# Fitting an antibody Fv to a charged helical surface of shikimate kinase

This site on shikimate kinase poses a problem of mixed chemistry: basic, acidic and hydrophobic side chains crowd together on helices and adjoining loops, so a binder group that suits one neighbor may repel the next. All structures and outcomes here were computed, and none came from an assay.

Target: MDLVVVNFMEDNQAGVSRLISEFLHRPVTDLNQEIVNLSGQTMDELTMSRGEENLRQIEHDVFGAKLAERNVVLTAPSHVLTRYENLKMLQETGAFVVVLKDQKNADKTFEAMLEQNFGHDRMIDAAELSTKEAARRVAACWSTQKAA

Starting Fv: VH: EVQLQESGPSLVKPSQTLSLTCSVTGDSIRNGWWSWIRKFPGNKLEYMGYIHSSGSTYYHPSLKSRISITRDTSKNQHYLQLSSVTTEDTATYYCANGQGSYWGEGTLVTVSA VL: DIVLTQSPATLSVTPGDSVSLSCRASQSVDELLHWYQQKSHESPRLLIKYADERASGIPSRFSGSGSGTDFTLSINSVETEDFGMYFCQQRLQPPFTFGGGTKLEIK

Backbone model:
Amino acid sequence: MDLVVVNFMEDNQAGVSRLISEFLHRPVTDLNQEIVNLSGQTMDELTMSRGEENLRQIEHDVFGAKLAERNVVLTAPSHVLTRYENLKMLQETGAFVVVLKDQKNADKTFEAMLEQNFGHDRMIDAAELSTKEAARRVAACWSTQKAA
Amino acid sequence: EVQLQESGPSLVKPSQTLSLTCSVTGDSIRNGWWSWIRKFPGNKLEYMGYIHSSGSTYYHPSLKSRISITRDTSKNQHYLQLSSVTTEDTATYYCANGQGSYWGEGTLVTVSA
Amino acid sequence: DIVLTQSPATLSVTPGDSVSLSCRASQSVDELLHWYQQKSHESPRLLIKYADERASGIPSRFSGSGSGTDFTLSINSVETEDFGMYFCQQRLQPPFTFGGGTKLEIK
């Protein structure tokens, strides 16, 4: 079963990804880092060289490829799920989804939609959490569901 | 009471392959990451690489052409091979778990003609 | 590679003094910084994990702080057993590099 972490938090994506990997003892794919690795360019360079629309298509293609793999742990920024095709792929693969919310400046309509799709117990309020506290909550959520 | 112990030759000639074994007791190498680190004369530590229980490996870019980290889960051991050694590879070699909470005693390896 | 710069290189103190050791990263490592102690003829010993969490069995006189690029290991009332080398290690991205170390020695 795949674990997919949808992260609303700014500027902690790499730290969250590494800590989840360490706490679960599993390799974690950070979607942005995977795109950087495959292209050899930073996200800013890709935006400038390819444009935003092409970058969103690259995100879609990489997201889908990683979801097709077995037993993947994938972390992604929340904007990836604003594209309907990505949300559909996530629902259809049966992945275990956890959402790290940012109550301070989150799009409440988008957060509510995610809660309806994945359940209240998959939503972690991370606005007041440090990077390691957020990662610990994700690891605990996953471990509890595996035991059930 | 997790314990790690390095073993292998203490003297290796230039151009040969350095081969070390890490034996683990009190935990299973079927879980998590298992790392090799070395300490040069002058107290400089270098992270060499790891093997994950999935079989995935990471190698330091400066060593990538010469290093291999492998495992035997039935013996609960993991291994370091470093080919084409020079005197600059003289160091104390440690194995450790991925989090760095358990380290072997270390083994001094001297590369000399 | 992320470079970690430790300062001072050597710190001479009398037992009972309180001290702070610095580790500065070339780029943000978030909270993913460990501190190790290594005494002569011993293996490294994990002291502080993830910037501020004492590892199991570590006395309360050791504490860590910081996030991002600037980190501090503090030793409140140094004891004779504390003399030796101290290393920081970043764990954000491989290679998981170490700092050059601080030697804590008796004055």

Numbering is sequential along each chain. Binder residues carry VH or VL, and unprefixed residues belong to the target. Each mutant was compared with the parent sequence, meaning the best design up to that point.

## VH W to R at position 33 and Q to A at position 99

VH W33 in CDR-H1 lay against S21, E22 and H25, while VH Q99 in CDR-H3 hydrogen-bonded to H25 and the E22 backbone. The mutant ranked worse. The arginine paired with E22 but sat near R18, and the alanine made no lasting contact. Repulsion and lost hydrogen bonds probably outweighed the new salt bridge.

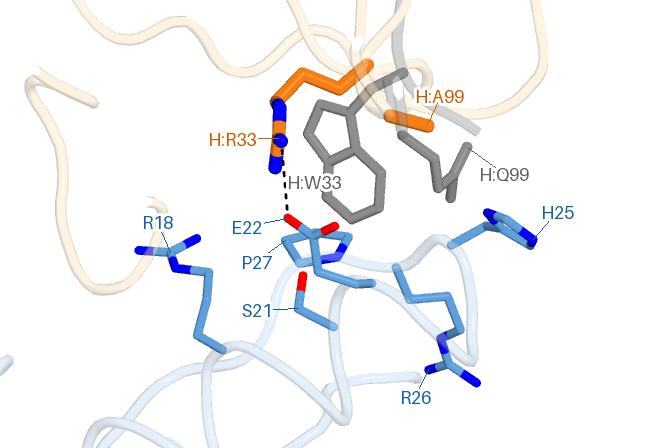
VH W to R at position 33 and Q to A at position 99 near R18, E22 and H25, with old side chains gray, new ones orange and target residues blue. Only one of the repeated predictions is pictured each time, with dashes for its possible hydrogen bonds; the description keeps to bonds found in a majority of the models.

## VH H to L at position 52, VL R to P at position 91

VH H52 in CDR-H2 touched P27 and hydrogen-bonded to the H25 backbone; VL R91 in CDR-L3 formed a salt bridge with E22. The calculation strongly disfavored this pair. No reliable pose emerged, though proline removed a charge and may have distorted its loop.

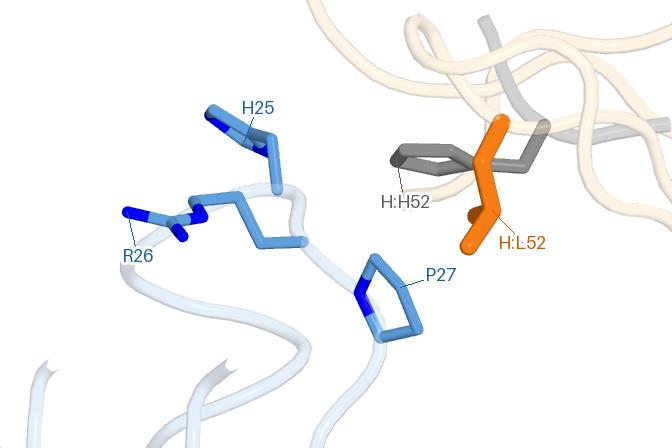
VH H to L at position 52, beside H25, R26 and P27.

## VH H to D at position 52, VL P to D at position 94

VH H52 contacted H25 and P27, while VL P94 in CDR-L3 only grazed R18. This mutant was a better predicted binder and became the parent sequence. VH D52 kept only the P27 contact, but VL D94 formed a salt bridge with R18, which also gained a hydrogen bond to the VL R91 backbone. Engaging R18 plausibly helped, although neither replacement was tested alone.

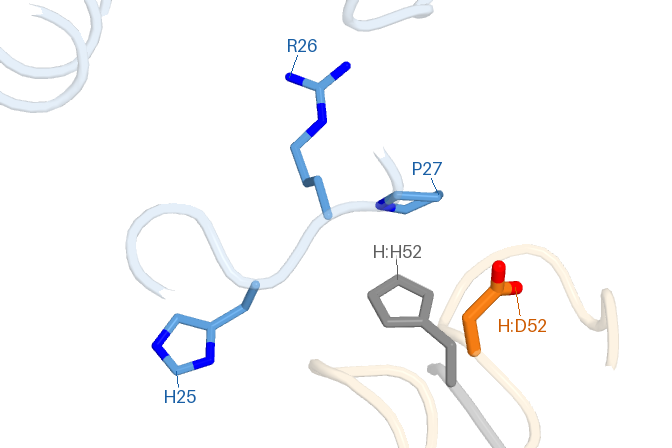
VH H to D at position 52, beside H25, R26 and P27.

## VH G to M at position 32 and D to R at position 52

VH G32 brushed H25, and VH D52 rested on P27. The replacements were predicted to be harmful. Methionine found no steady partner, and arginine approached R18, suggesting repulsion. The hydrogen bond from VH Q99 to H25 also disappeared.

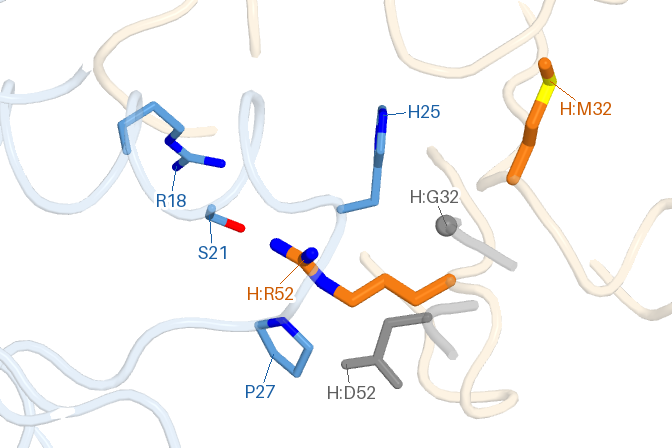
VH D to R at position 52 and G to M at position 32, near R18, H25 and P27.

## VH D to F at position 52, VL E to L at position 53

VH D52 touched P27, and VL E53 in CDR-L2 paired with K132 and R136. The mutant ranked about the same and was not kept. Phenylalanine covered H25, R26 and P27, while leucine touched K132 without either salt bridge. Gains, including a VL E31 salt bridge to K132, may have balanced the losses.

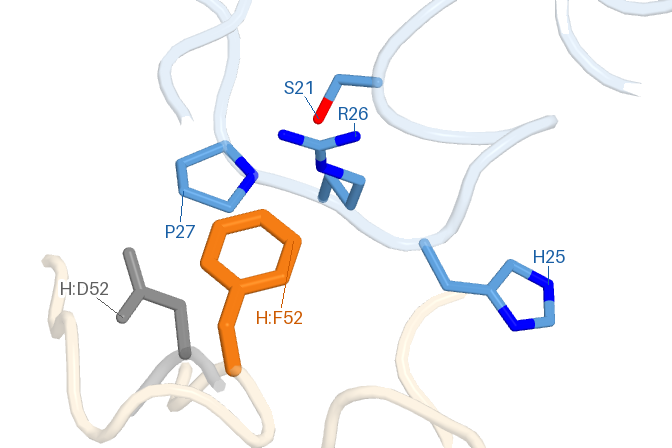
VH D to F at position 52, beside H25, R26 and P27.

## VH D to N at position 52, VL L to N at position 32 and F to I at position 96

VH D52 met P27, VL L32 in CDR-L1 lay against R18 and L19, and VL F96 leaned on R18. The result was a far poorer predicted binder, with no dependable pose. Weakened hydrophobic packing around R18 is one possible cause.

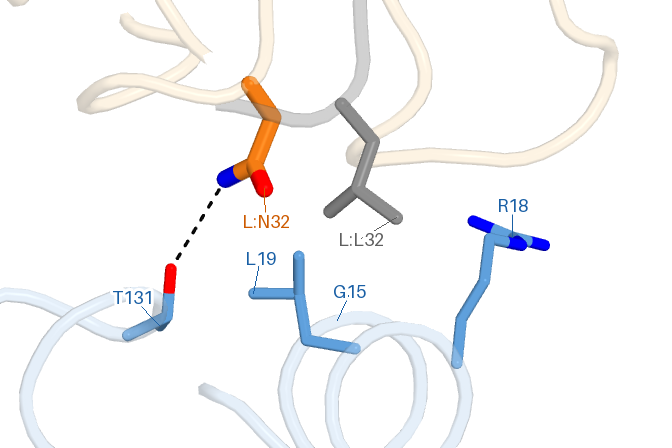
VL L to N at position 32, near G15, R18 and L19.

## VH Y to G at position 50, VL R to Y at position 91

VH Y50 scarcely reached R18, whereas VL R91 engaged both R18 and E22. This mutant ranked worse. Glycine made no stable contact, and the new tyrosine only skimmed R18 and E22. Losing the E22 salt bridge probably contributed.

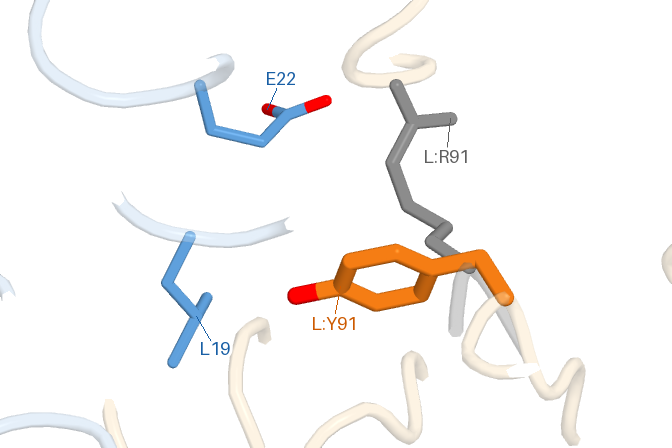
VL R to Y at position 91, near L19 and E22.

## VL Y to D at position 50, R to E at position 91 and D to Q at position 94

VL Y50 in CDR-L2 contacted L19, F23 and K132 and hydrogen-bonded to E22. VL R91 paired with E22, and VL D94 with R18. The calculation disfavored the combination. VL E91 gained a salt bridge to R18 as VL Q94 lost one, but both new carboxylates lay near E22, which likely repelled them.

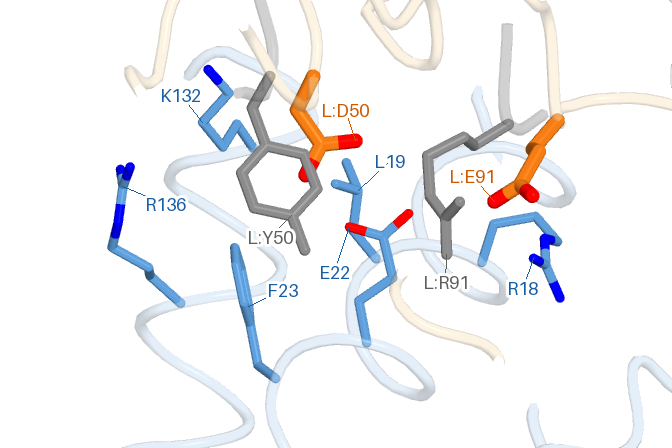
VL Y to D at position 50 and R to E at position 91, around R18, L19 and E22.

## VL D to G at position 30 and L to F at position 92

VL D30 hydrogen-bonded to T131; VL L92 touched A14 and bonded to R18 through its backbone. The mutant was a poorer predicted binder. Phenylalanine reached A14 and G15, but both hydrogen bonds vanished, and the extra packing apparently could not compensate.

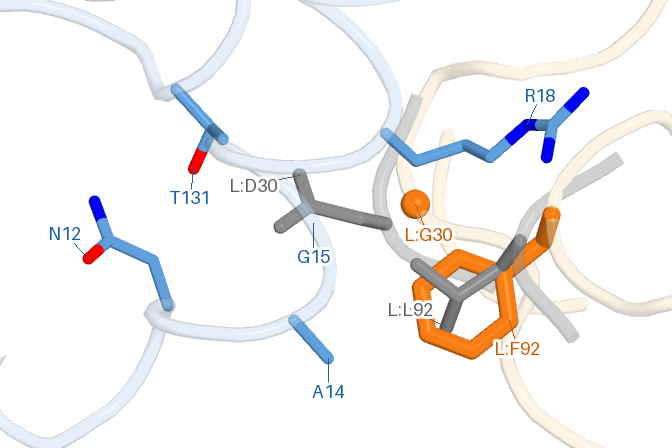
VL L to F at position 92 and D to G at position 30, near A14, G15 and T131.

## VH G to N at position 32, S to T at position 54 and S to E at position 101

VH G32 grazed H25, while neither serine had a steady target contact. The calculation favored this mutant, and all three replacements were carried forward. VH N32 settled against H25, VH T54 met P27, and VH S53 gained a hydrogen bond to the H25 backbone, although VH Q99 lost its bond to H25. A closer fit to this target loop may explain the gain; VH E101 had no evident interface role.

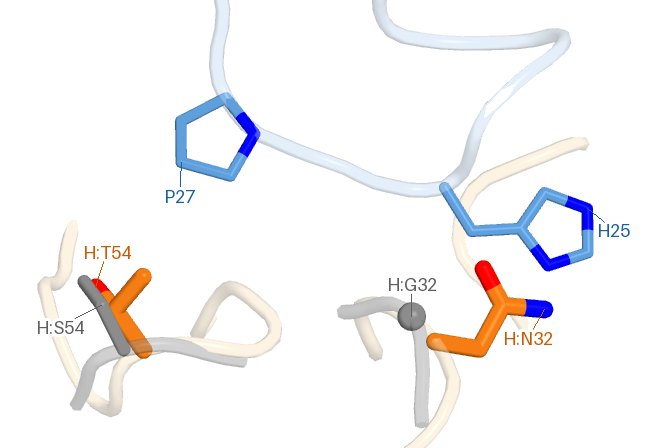
VH G to N at position 32 and S to T at position 54, beside H25 and P27.

## VH Y to E at position 50, VL E to T at position 31 and E to R at position 53

VH Y50 brushed R18, VL E31 bonded to the T131 and K132 backbones, and VL E53 paired with K132 and R136. The mutant ranked far worse. It adopted a different pose, with VH E50 at K132, VL T31 near A140 and VL R53 on T144. Removing two acids from the basic patch probably undermined the original placement.

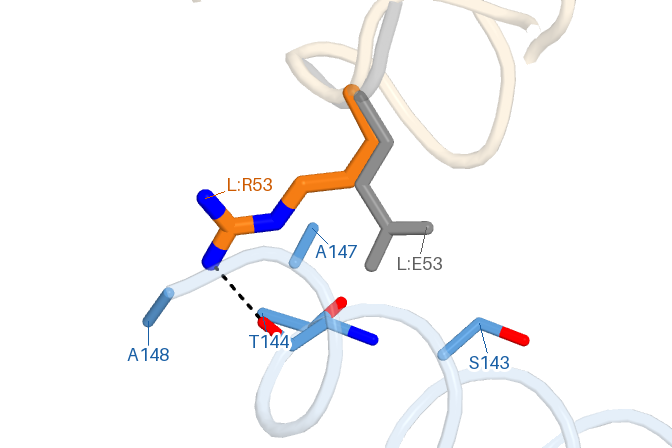
VL E to R at position 53 near S143 and T144, with the old binder laid onto the new pose.

## VL L to I at position 32 and Y to V at position 50

VL L32 covered G15, R18 and L19, and VL Y50 spanned L19, E22, F23 and K132. These replacements were predicted to be very harmful. Isoleucine kept the same partners, but valine lost F23 and the E22 hydrogen bond. That points toward the missing tyrosine without isolating it.

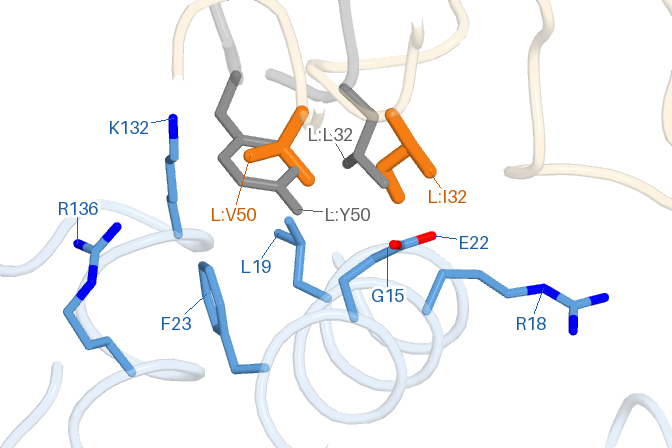
VL Y to V at position 50 and L to I at position 32, around L19, E22 and F23.

## VH N to T at position 31, VL L to S at position 32

The VH N31 backbone bonded to H25, and VL L32 lay over G15, R18 and L19. This was a much poorer predicted binder. Threonine only grazed H25, and serine hardly reached R18 and L19, probably being too small and polar to replace leucine.

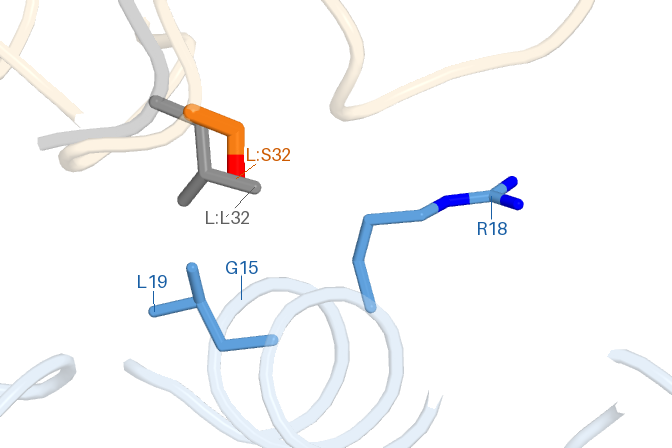
VL L to S at position 32, near G15, R18 and L19.

## VH W to R at position 33 and D to N at position 52

By now VH W33 rested on E22, and VH D52 on P27. The mutant ranked better and became the parent sequence. VH R33 lay against H25 and hydrogen-bonded to S21 and the R26 backbone, while VH N52 touched R26 and P27. VH S53 added a backbone-to-backbone bond with H25, and VH Y50 bonded to R18.

Both replacements had appeared in disfavored mutants, with other partners and parent sequences. Here the arginine engaged the target loop instead of crowding R18, suggesting that its value depended on its neighbors.

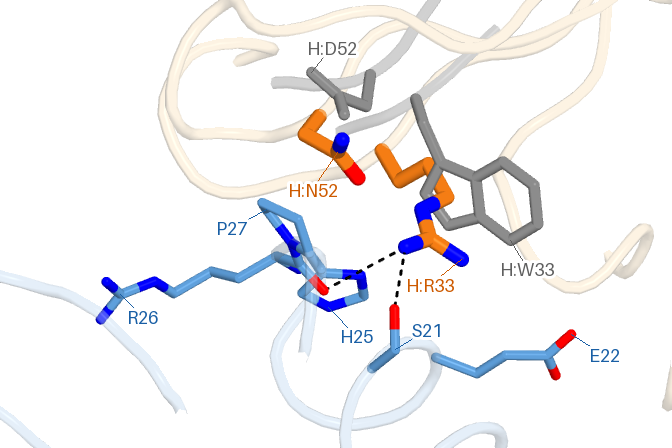
VH W to R at position 33 and D to N at position 52, beside S21, H25, R26 and P27.

## VH N to T at position 31, VL Y to S at position 50 and R to N at position 91

VH N31 skimmed H25, VL Y50 touched L19 and F23, and both VL Y50 and VL R91 bonded to E22. The calculation strongly disfavored the mutant and gave no trustworthy pose. Stripping two partners from E22 is a plausible cause.

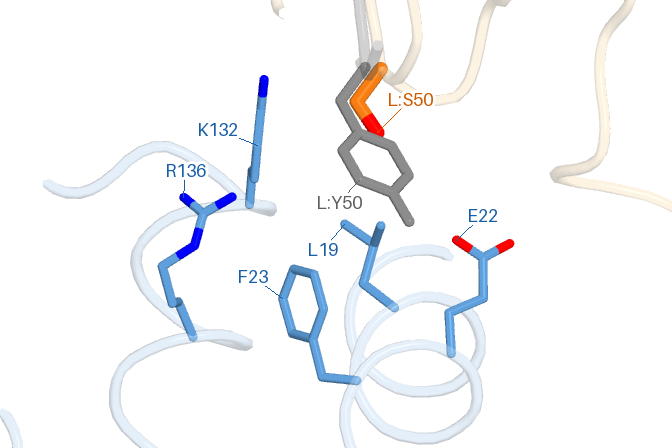
VL Y to S at position 50, near L19, E22 and F23.

## VH S to D at position 56, VL Y to F at position 50 and F to Y at position 96

VH S56 brushed P27, VL Y50 hydrogen-bonded to E22, and VL F96 lay against R18. The mutant ranked far worse. VH D56 remained peripheral, and VL F50 kept the ring's packing but lost the E22 bond, while VL Y96 bonded to R18 and E22. The hydroxyl's location may matter, but these contacts do not readily explain so large a drop.

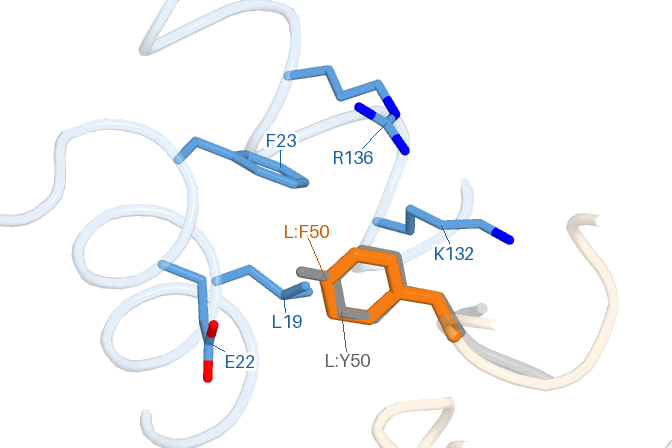
VL Y to F at position 50, near L19, E22 and F23.

## VH R to K at position 33 and N to E at position 52

VH R33 engaged S21, H25 and R26, and VH N52 touched R26 and P27. The pair was predicted to be harmful. Lysine lost those contacts and sat near R18, glutamate kept only P27, and VH S53 lost its backbone pairing with H25. Lysine's single amine probably could not reproduce arginine's spread of hydrogen bonds.

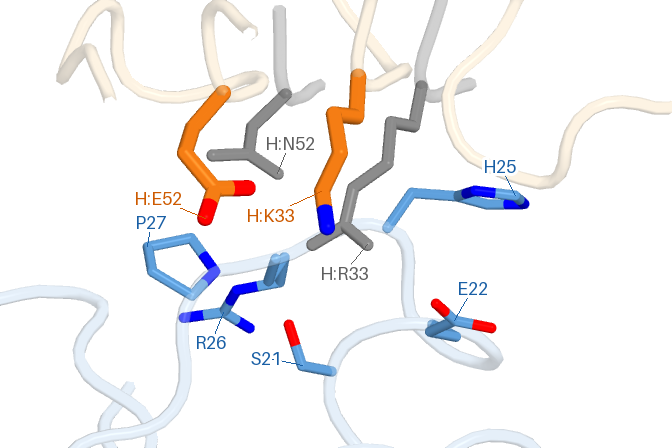
VH R to K at position 33 and N to E at position 52, beside S21, H25, R26 and P27.

## The final design

The best design was the mutant that introduced VH R33 together with VH N52. It also carried VH N32, VH T54, VH E101 and VL D94, and was a far better predicted binder than the start, with a confidently modelled interface.

Final Fv: VH: EVQLQESGPSLVKPSQTLSLTCSVTGDSIRNNRWSWIRKFPGNKLEYMGYINSTGSTYYHPSLKSRISITRDTSKNQHYLQLSSVTTEDTATYYCANGQGEYWGEGTLVTVSA VL: DIVLTQSPATLSVTPGDSVSLSCRASQSVDELLHWYQQKSHESPRLLIKYADERASGIPSRFSGSGSGTDFTLSINSVETEDFGMYFCQQRLQDPFTFGGGTKLEIK

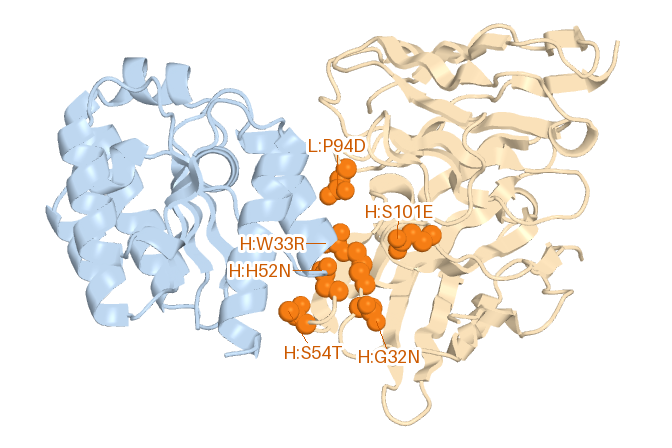
The final complex, with the target pale blue, the binder pale orange and side chains that differ from the start as orange spheres.

## What this target wants

The predictions favored hydrophobic cover over L19 from VL L32 and VL Y50, with the tyrosine hydroxyl and the positive VL R91 serving E22. They favored acids at VL positions 30, 31, 52 and 53 facing T131, K132 and R136, although leucine at VL position 53 was tolerated in one combination. R18 was best accommodated by VL D94, the VL F96 ring and the VL L92 backbone. From S21 to P27, the preferred arrangement combined hydrogen bonds and close packing from VH R33, VH N52, VH S53 and VH Q99.

The calculation disfavored mutants that put positive charge beside R18 or acids beside E22, made VL position 32 polar, or replaced VL Y50 or VL R91. Because every mutant combined replacements, these preferences are best read as applying to groups of residues.